Side chains at the interface of a minibinder and a STAS/SEC14 protein

A largely hydrophobic helix, rich in leucine and valine, forms the main surface that this 78-residue minibinder covers on its target, a STAS/SEC14 domain-containing protein from Cystobacter. All structures and changes in binding described here are computed, and none has been checked by measurement.

Target sequence: MPASRNIEIDESLWPLLTIRYRGVTTTSQYAELLAARSRYLDRRERHLILHDMSQSSPTNSGEQRRLQVEWMKLEDARMRQWVVGIAFVTDSLPLRLLLSVIQHVRPLTMPHAIFPRMSEALPWVSAQLRQSGLECGGPSLLEHFGLEHGRSVG

Starting binder sequence: HETEAEKQEKLKKLTPSIEKIAEKHEKKEDDPDHKEFKSISASMRKILKNSKDAKEAKQKLFDFALDPAKHPLAFRHA

Modelled complex:
Amino acid sequence: MPASRNIEIDESLWPLLTIRYRGVTTTSQYAELLAARSRYLDRRERHLILHDMSQSSPTNSGEQRRLQVEWMKLEDARMRQWVVGIAFVTDSLPLRLLLSVIQHVRPLTMPHAIFPRMSEALPWVSAQLRQSGLECGGPSLLEHFGLEHGRSVG
Amino acid sequence: HETEAEKQEKLKKLTPSIEKIAEKHEKKEDDPDHKEFKSISASMRKILKNSKDAKEAKQKLFDFALDPAKHPLAFRHA
């Protein structure tokens, strides 16, 4: 288990890689996340990334931005090769605006989408995985994230 | 091959598309993050106003927005 409780990486439904952000992220924690993402790219396996930012607290860090820019330059080619889609989950209007602008000015080469809630993102994630010929093992995505509607059985 | 007139036309098209994106999100916003949203919108308008062409504007907008999980905080604490 990572020592950080502010970033949780959930690979249990690989090829779905879920990154959940909670609270404030330090620069050290962010650098560790980027290193982990590079190690997932080292697997050379197609996968979909789900960024759950619904419980994130914004932080002000020019250093984190610099790390992100340099990481993207380093990994751009491998992301194009192995990442089949990217979903972002946030109810933050400022963040949704920023993500929408990124999509408009520098469209990602793989499918991507922004959702206000996990319940809206997961059907899209499931469809993208299916279209790429990928399957998650285990329970349905809604069940795994505790979002199954009206079908609670003991 | 791209003339100055073509560069200006592309910038003229980019500006309203960014404004339309901002207007779409503002219509859905009624919470404490209102100041942060306005600050971001103002920064983007400044980038568009001060850029010489669409390529520069897009690069500056991309750099501004590159860290979506962390970027809005810079304006709250600066």

The binder's three helices lie against the target from Leu93 to Arg106. Each mutant carries one substitution in the binder and is compared with the parent, meaning the best design so far.

What does Phe37→Val do in the second helix? It is predicted to bind far better and becomes the parent. Phenylalanine rests on the target's Leu93 and Leu97, whereas valine meets Leu93 and Pro94. The binder shifts, bringing its Lys28 against Leu93 too, which suggests that the smaller side chain lets it settle more comfortably.

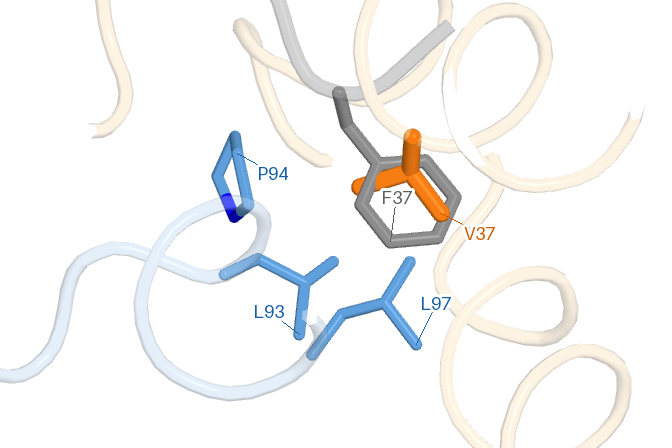
Phe37→Val, with the old side chain in gray, the new one in orange and target Leu93, Pro94 and Leu97 in blue. Here and below, any dashes link polar atoms that lie close in one sampled model; the text goes by what most predictions agree on, which may be fewer bonds.

How does Asp31→Leu fare in the loop before that helix? Predicted binding is about the same, so aspartate stays. Although more hydrophobic, leucine gives up aspartate's contact with target Leu93 and finds no steady partner. Binder His25 and Lys28 also leave Leu93.

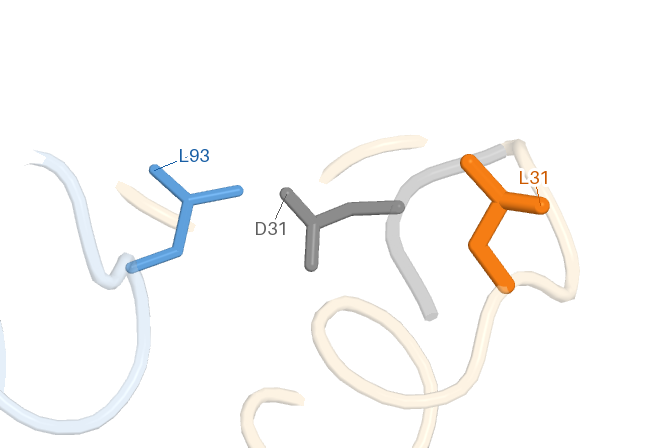
Asp31→Leu beside target Leu93.

Does His71→Val matter in the binder's C-terminal tail? The calculation finds little difference. The binder moves and its Arg76 leaves target Pro58, but valine covers target Leu98 as histidine does, so that contact seems not to need a ring.

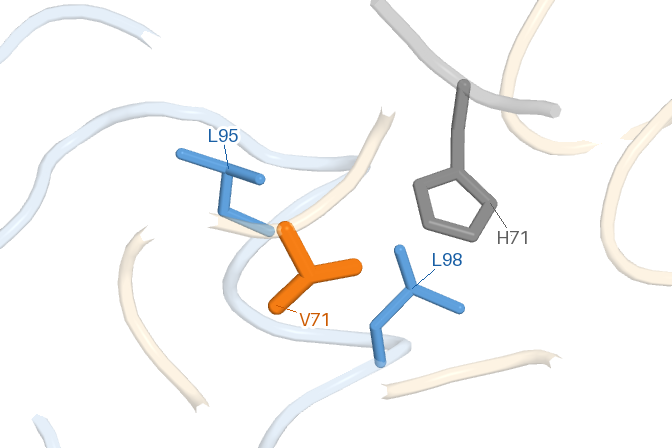
His71→Val near target Leu95 and Leu98, with the old binder laid onto the new pose.

What happens with Ala65→Glu in the third helix? It is computed to be neutral. Glutamate keeps alanine's contact with target Leu98, loses Ile102 and adds a backbone hydrogen bond with target Arg65. Losses elsewhere, including the hydrogen bond from binder Ser17 to target His104, may offset that gain.

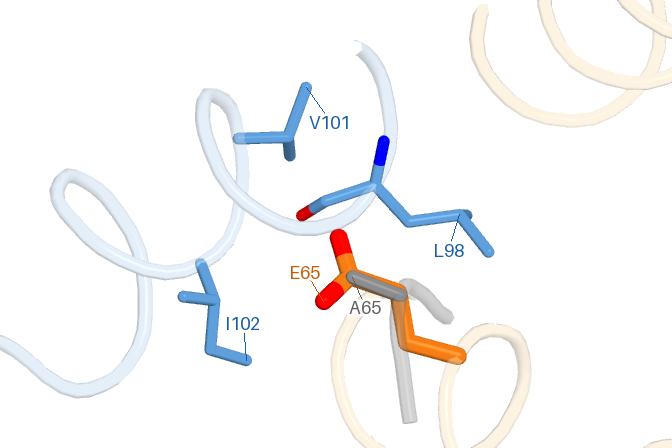
Ala65→Glu with target Leu98, Val101 and Ile102.

And His25→Asn in the first helix? Predicted binding hardly changes. Histidine spans the target's Leu93, Arg96 and Leu97, while the shorter asparagine reaches only Leu97, and binder Ser17 again loses its hydrogen bond. The contacts do not explain why this costs so little.

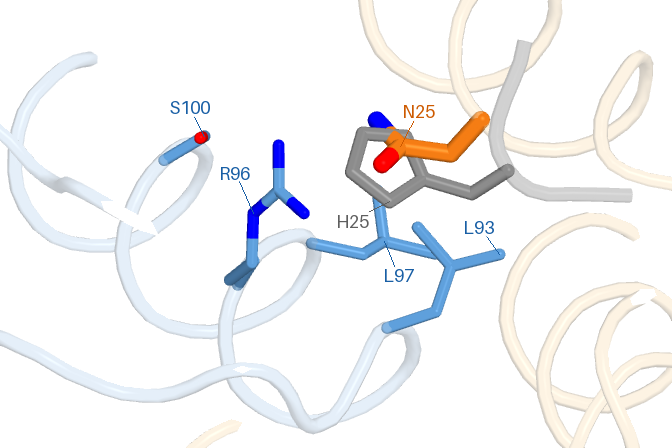
His25→Asn with target Leu93, Arg96, Leu97 and Ser100.

Does Phe62→Ile make a difference in the third helix? The calculation rates it level with the parent. The side chain trades target Ile102 for Val105 and Arg106, while binder Leu61 loses Val105, apparently an even exchange of packing.

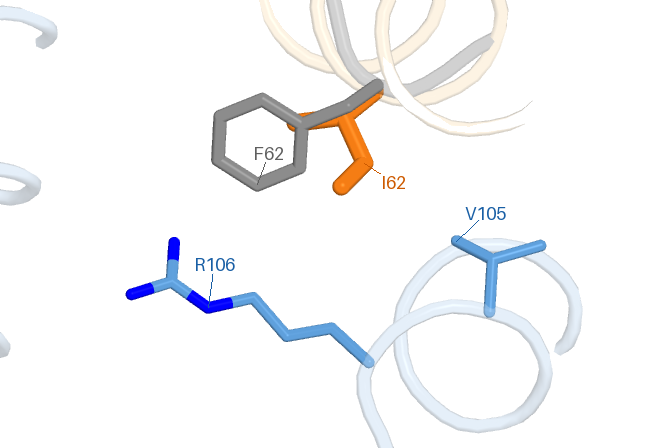
Phe62→Ile near target Val105 and Arg106, with the old binder laid onto the new pose.

What about Ile21→Tyr in the first helix? This mutant is predicted to bind about as well as the parent. Tyrosine keeps isoleucine's contact with target His104, hydrogen-bonds to it and also reaches Ser100. Binder Ser17 loses its own bond to His104, so the new bond may simply replace the old one.

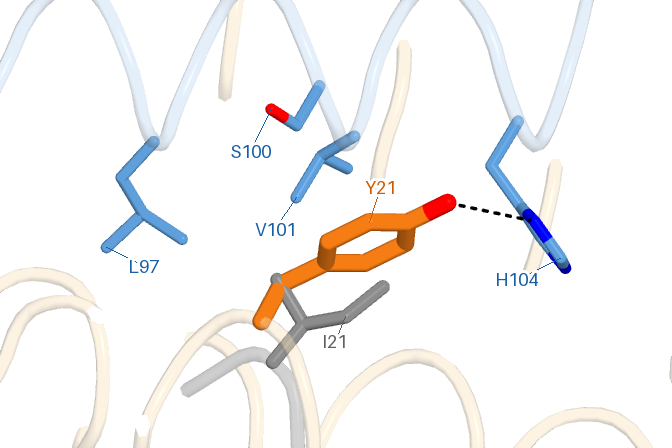
Ile21→Tyr with target Leu97, Ser100, Val101 and His104.

How does the third helix take Lys58→Leu? The mutant is predicted to bind far worse and is set aside. Lysine lies against target Val105, which might seem a natural partner for leucine. The mutant cannot be placed reliably on the target, however, so there are no new contacts to explain the loss.

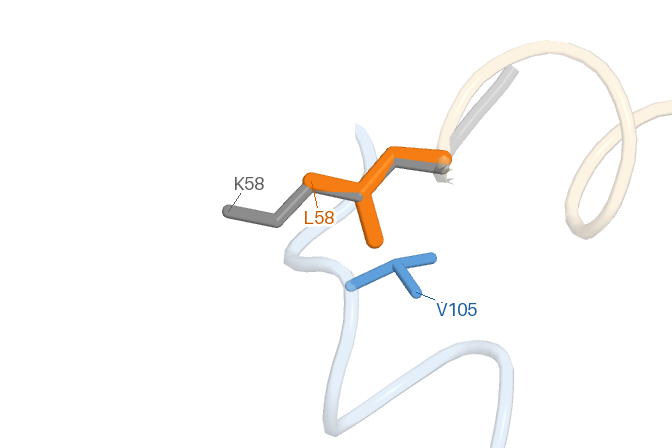
Lys58→Leu near target Val105, with the mutant laid onto the parent's pose.

What comes of Phe62→Met? It is neither favored nor disfavored by the calculation. Flexible methionine retains phenylalanine's contact with target Ile102 and extends to Val105 and Arg106. Together with the isoleucine result, this suggests that several hydrophobic shapes serve equally well here.

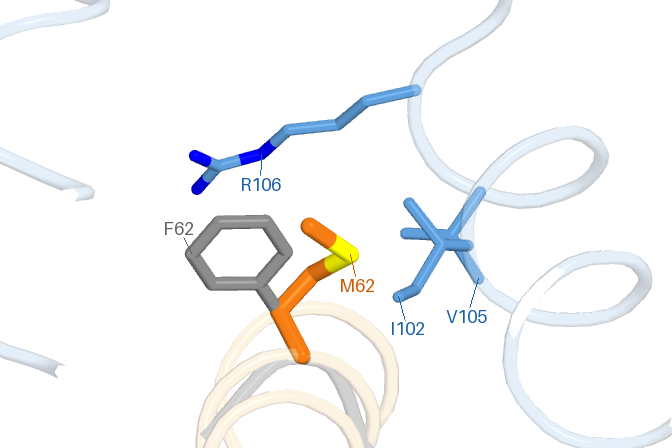
Phe62→Met near target Ile102, Val105 and Arg106, with the old binder laid onto the new pose.

Does Leu66→Phe change things, one helical turn further on? Computed binding stays about level. Both side chains touch target Ile102, and the ring adds Val69, but a backbone hydrogen bond with target Arg65 disappears. The parent still carries only Phe37→Val.

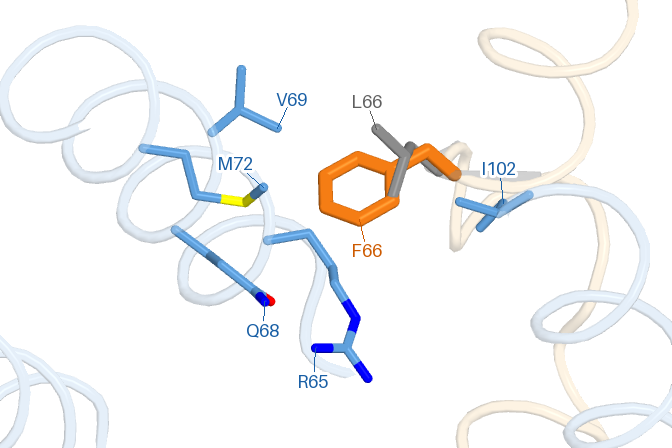
Leu66→Phe with target Arg65, Gln68, Val69, Met72 and Ile102.

What does His77→Tyr do near the tip of the tail? It is predicted to bind better and is carried forward. Histidine only grazes target Tyr21 and Ser56. In a shifted pose, tyrosine lies against the target's Gln68, Met72 and Ile102 and makes a backbone hydrogen bond with Gln103, while binder Pro72 and Leu73 settle on target Pro58. The larger ring probably helps anchor the tail.

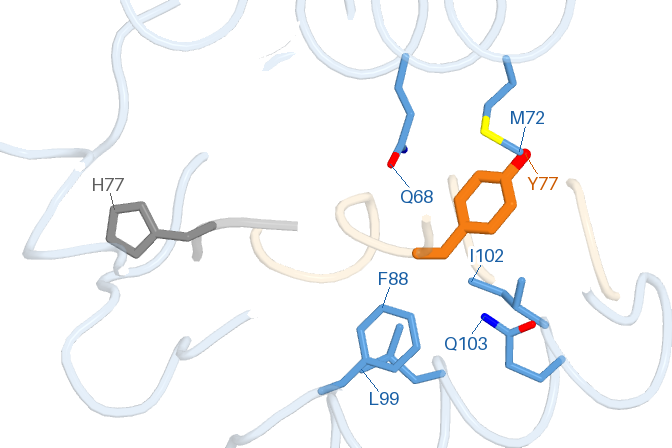
His77→Tyr near target Gln68, Met72, Ile102 and Gln103, with the old binder laid onto the new pose.

How does nearby Phe75→Ser compare with this parent? It is computed to be unfavorable. Serine keeps a backbone hydrogen bond with target Gln68 and adds one with Tyr30, but loses the ring's packing against Thr59 and Arg65. Binder Tyr77 also loses its bond with target Gln103. The added polar contact seems a poor return for these losses.

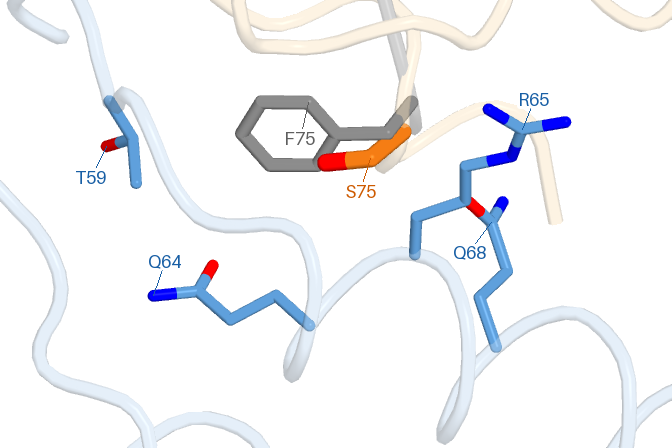
Phe75→Ser with target Thr59, Gln64, Arg65 and Gln68.

Back in the second helix, what about Val37→Met? The calculation disfavors it, and valine stays. Methionine keeps target Leu93 and Pro94 and adds Leu97, but binder His25 and Lys28 come off Leu93, and His25 loses a hydrogen bond to the Leu97 backbone. Like phenylalanine, it may be too bulky to let its neighbors seat well.

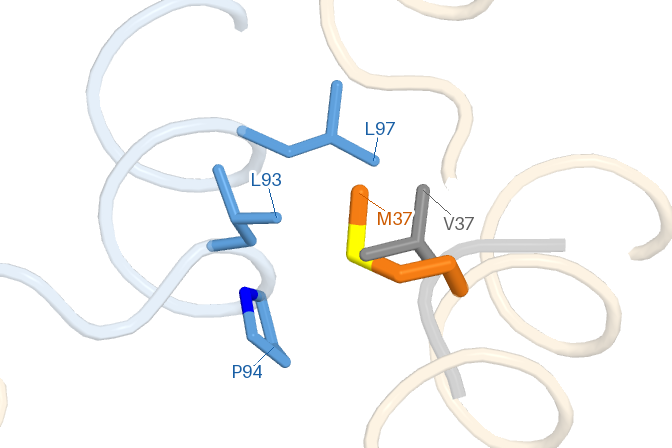
Val37→Met with target Leu93, Pro94 and Leu97.

What is the effect of Ile40→Met on the same helix? Predicted binding is essentially unchanged. Either residue covers the target's Pro94, Leu97 and Leu98, so this nonpolar patch appears to accept both branched and straight side chains.

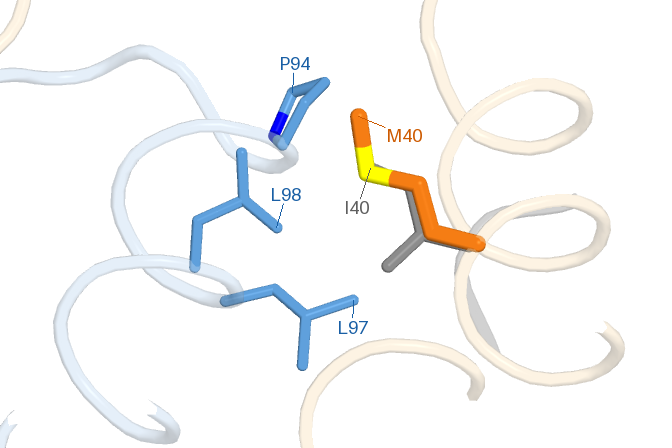
Ile40→Met with target Pro94, Leu97 and Leu98.

How does the tail respond to Arg76→Tyr? The substitution is computed to be neutral, and arginine remains. Arginine touches target Tyr21 and Met53 and hydrogen-bonds to Thr25, whereas tyrosine moves to Tyr30, Leu34, His51 and Gln68. The new packing plausibly makes up for what is abandoned.

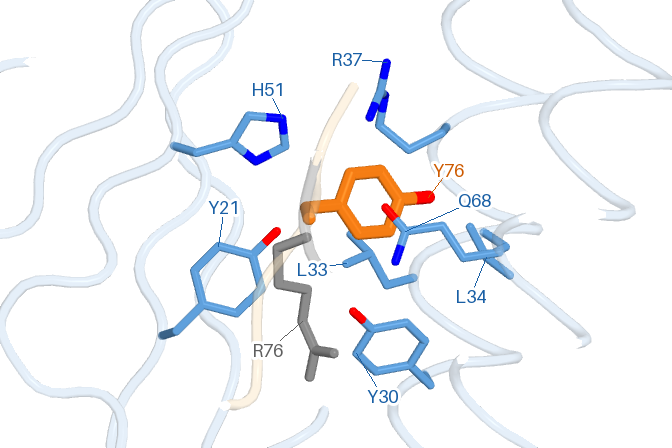
Arg76→Tyr with target Tyr21, Tyr30, Leu34, His51 and Gln68.

And Tyr77→Asn next door? This mutant is predicted to bind worse. Asparagine holds no steady contact, giving up tyrosine's hold on target Gln68, Met72, Ile102 and Gln103, and binder Pro68, Leu73 and Ala74 lose contacts as well. As with histidine, a smaller polar residue seems unable to secure the tail.

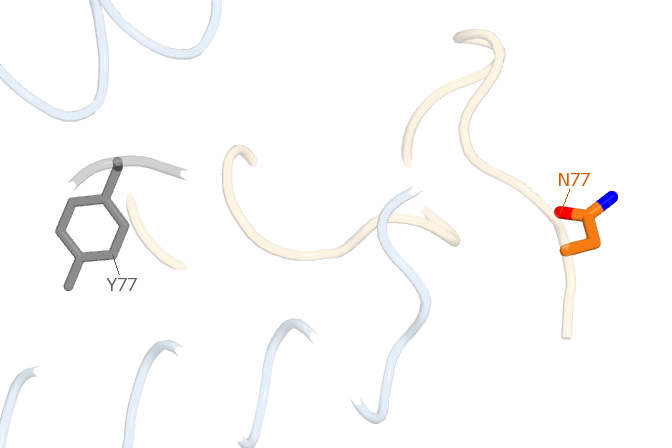
Tyr77→Asn, with the old binder laid onto the new pose and no target residue close enough to draw.

What follows from Asp33→Gly, in the loop before the second helix? It is favored by the calculation and joins the parent. Aspartate sits against target Pro94, which glycine only brushes, and binder Val37 now reaches target Leu97. Removing a charge beside a hydrophobic surface may help, as may glycine's backbone freedom, but this mutant cannot separate the two.

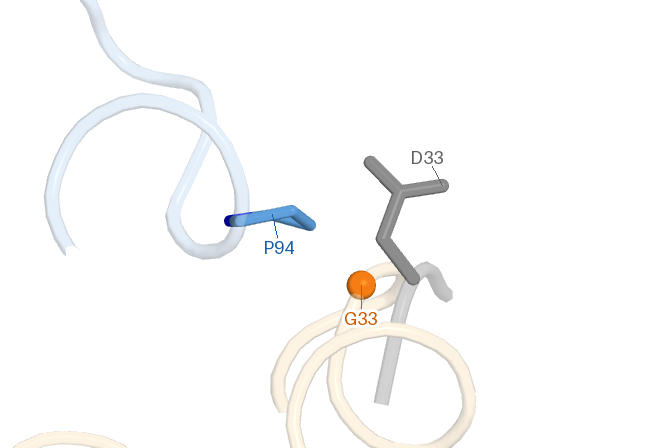
Asp33→Gly beside target Pro94.

How does Arg76→Lys fare in the tail? It is computed to be unfavorable. Lysine keeps the charge, the contact with target Tyr21 and the hydrogen bonds to Thr25 and Ser56, but loses the packing on Tyr30 and Met53 that arginine has in this parent. Since tyrosine is tolerated here, a broad, flat group may matter more than charge.

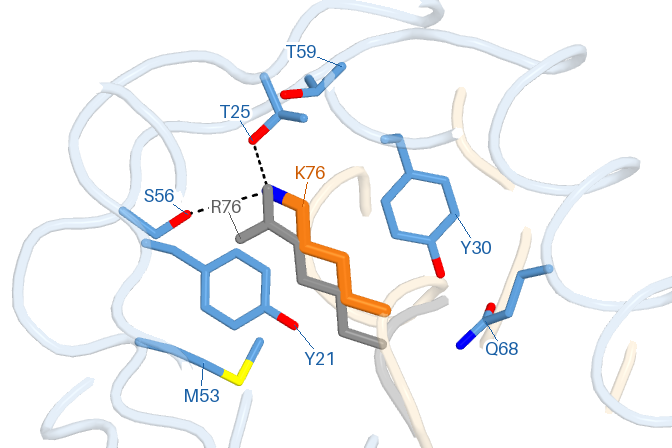
Arg76→Lys with target Tyr21, Thr25, Tyr30, Met53 and Ser56.

What does Leu66→Lys do in the third helix? The mutant is predicted to bind worse. Lysine keeps leucine's packing on target Arg65 and Ile102 and gains a hydrogen bond to Gln68. However, it loses the backbone bond with Arg65 and puts a positive charge beside that arginine, so repulsion is a likely cause.

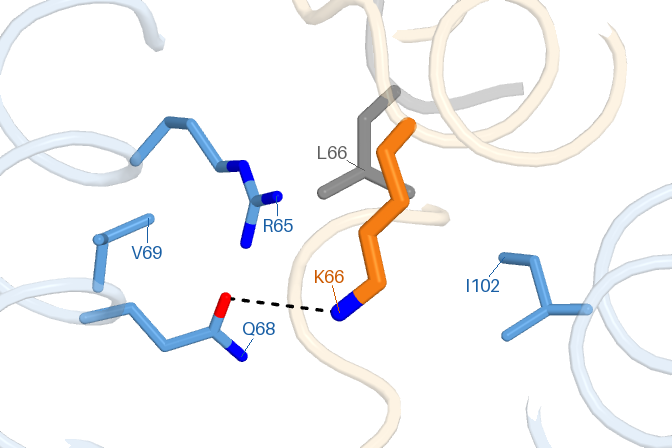
Leu66→Lys with target Arg65, Gln68, Val69 and Ile102.

The best design overall combines Phe37→Val, His77→Tyr and Asp33→Gly, and it is predicted to bind far better than the starting binder.

Final binder sequence: HETEAEKQEKLKKLTPSIEKIAEKHEKKEDDPGHKEVKSISASMRKILKNSKDAKEAKQKLFDFALDPAKHPLAFRYA

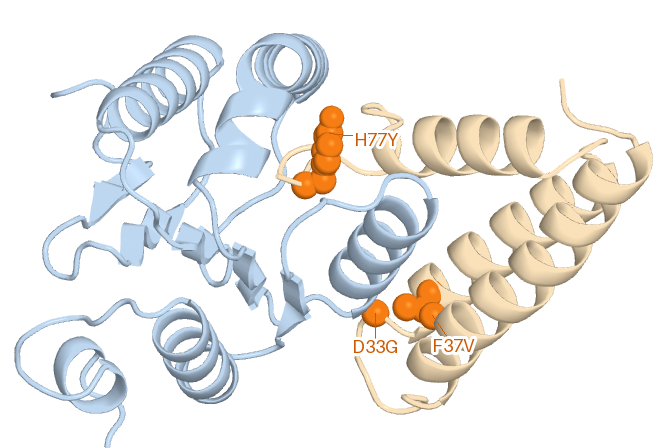
The final complex, with the target in pale blue, the binder in pale orange and the side chains that differ from the start as orange spheres.

The predictions favor a binder that covers the target's hydrophobic helix with nonpolar side chains of suitable size. Near target Leu93 and Pro94, that means a compact valine at binder position 37 and glycine at 33. Binder positions 40, 62 and 66 accept the other hydrophobic residues tried, without a computed gain. In the tail, the calculation prefers large, flat side chains: phenylalanine at 75, arginine or tyrosine at 76, and tyrosine at 77.

The same predictions argue against bulk at binder position 37, small polar residues at 75 or 77, lysine at 76, and a positive charge at 66 beside target Arg65. They also strongly favor keeping binder Lys58 over leucine, although the reason remains unclear.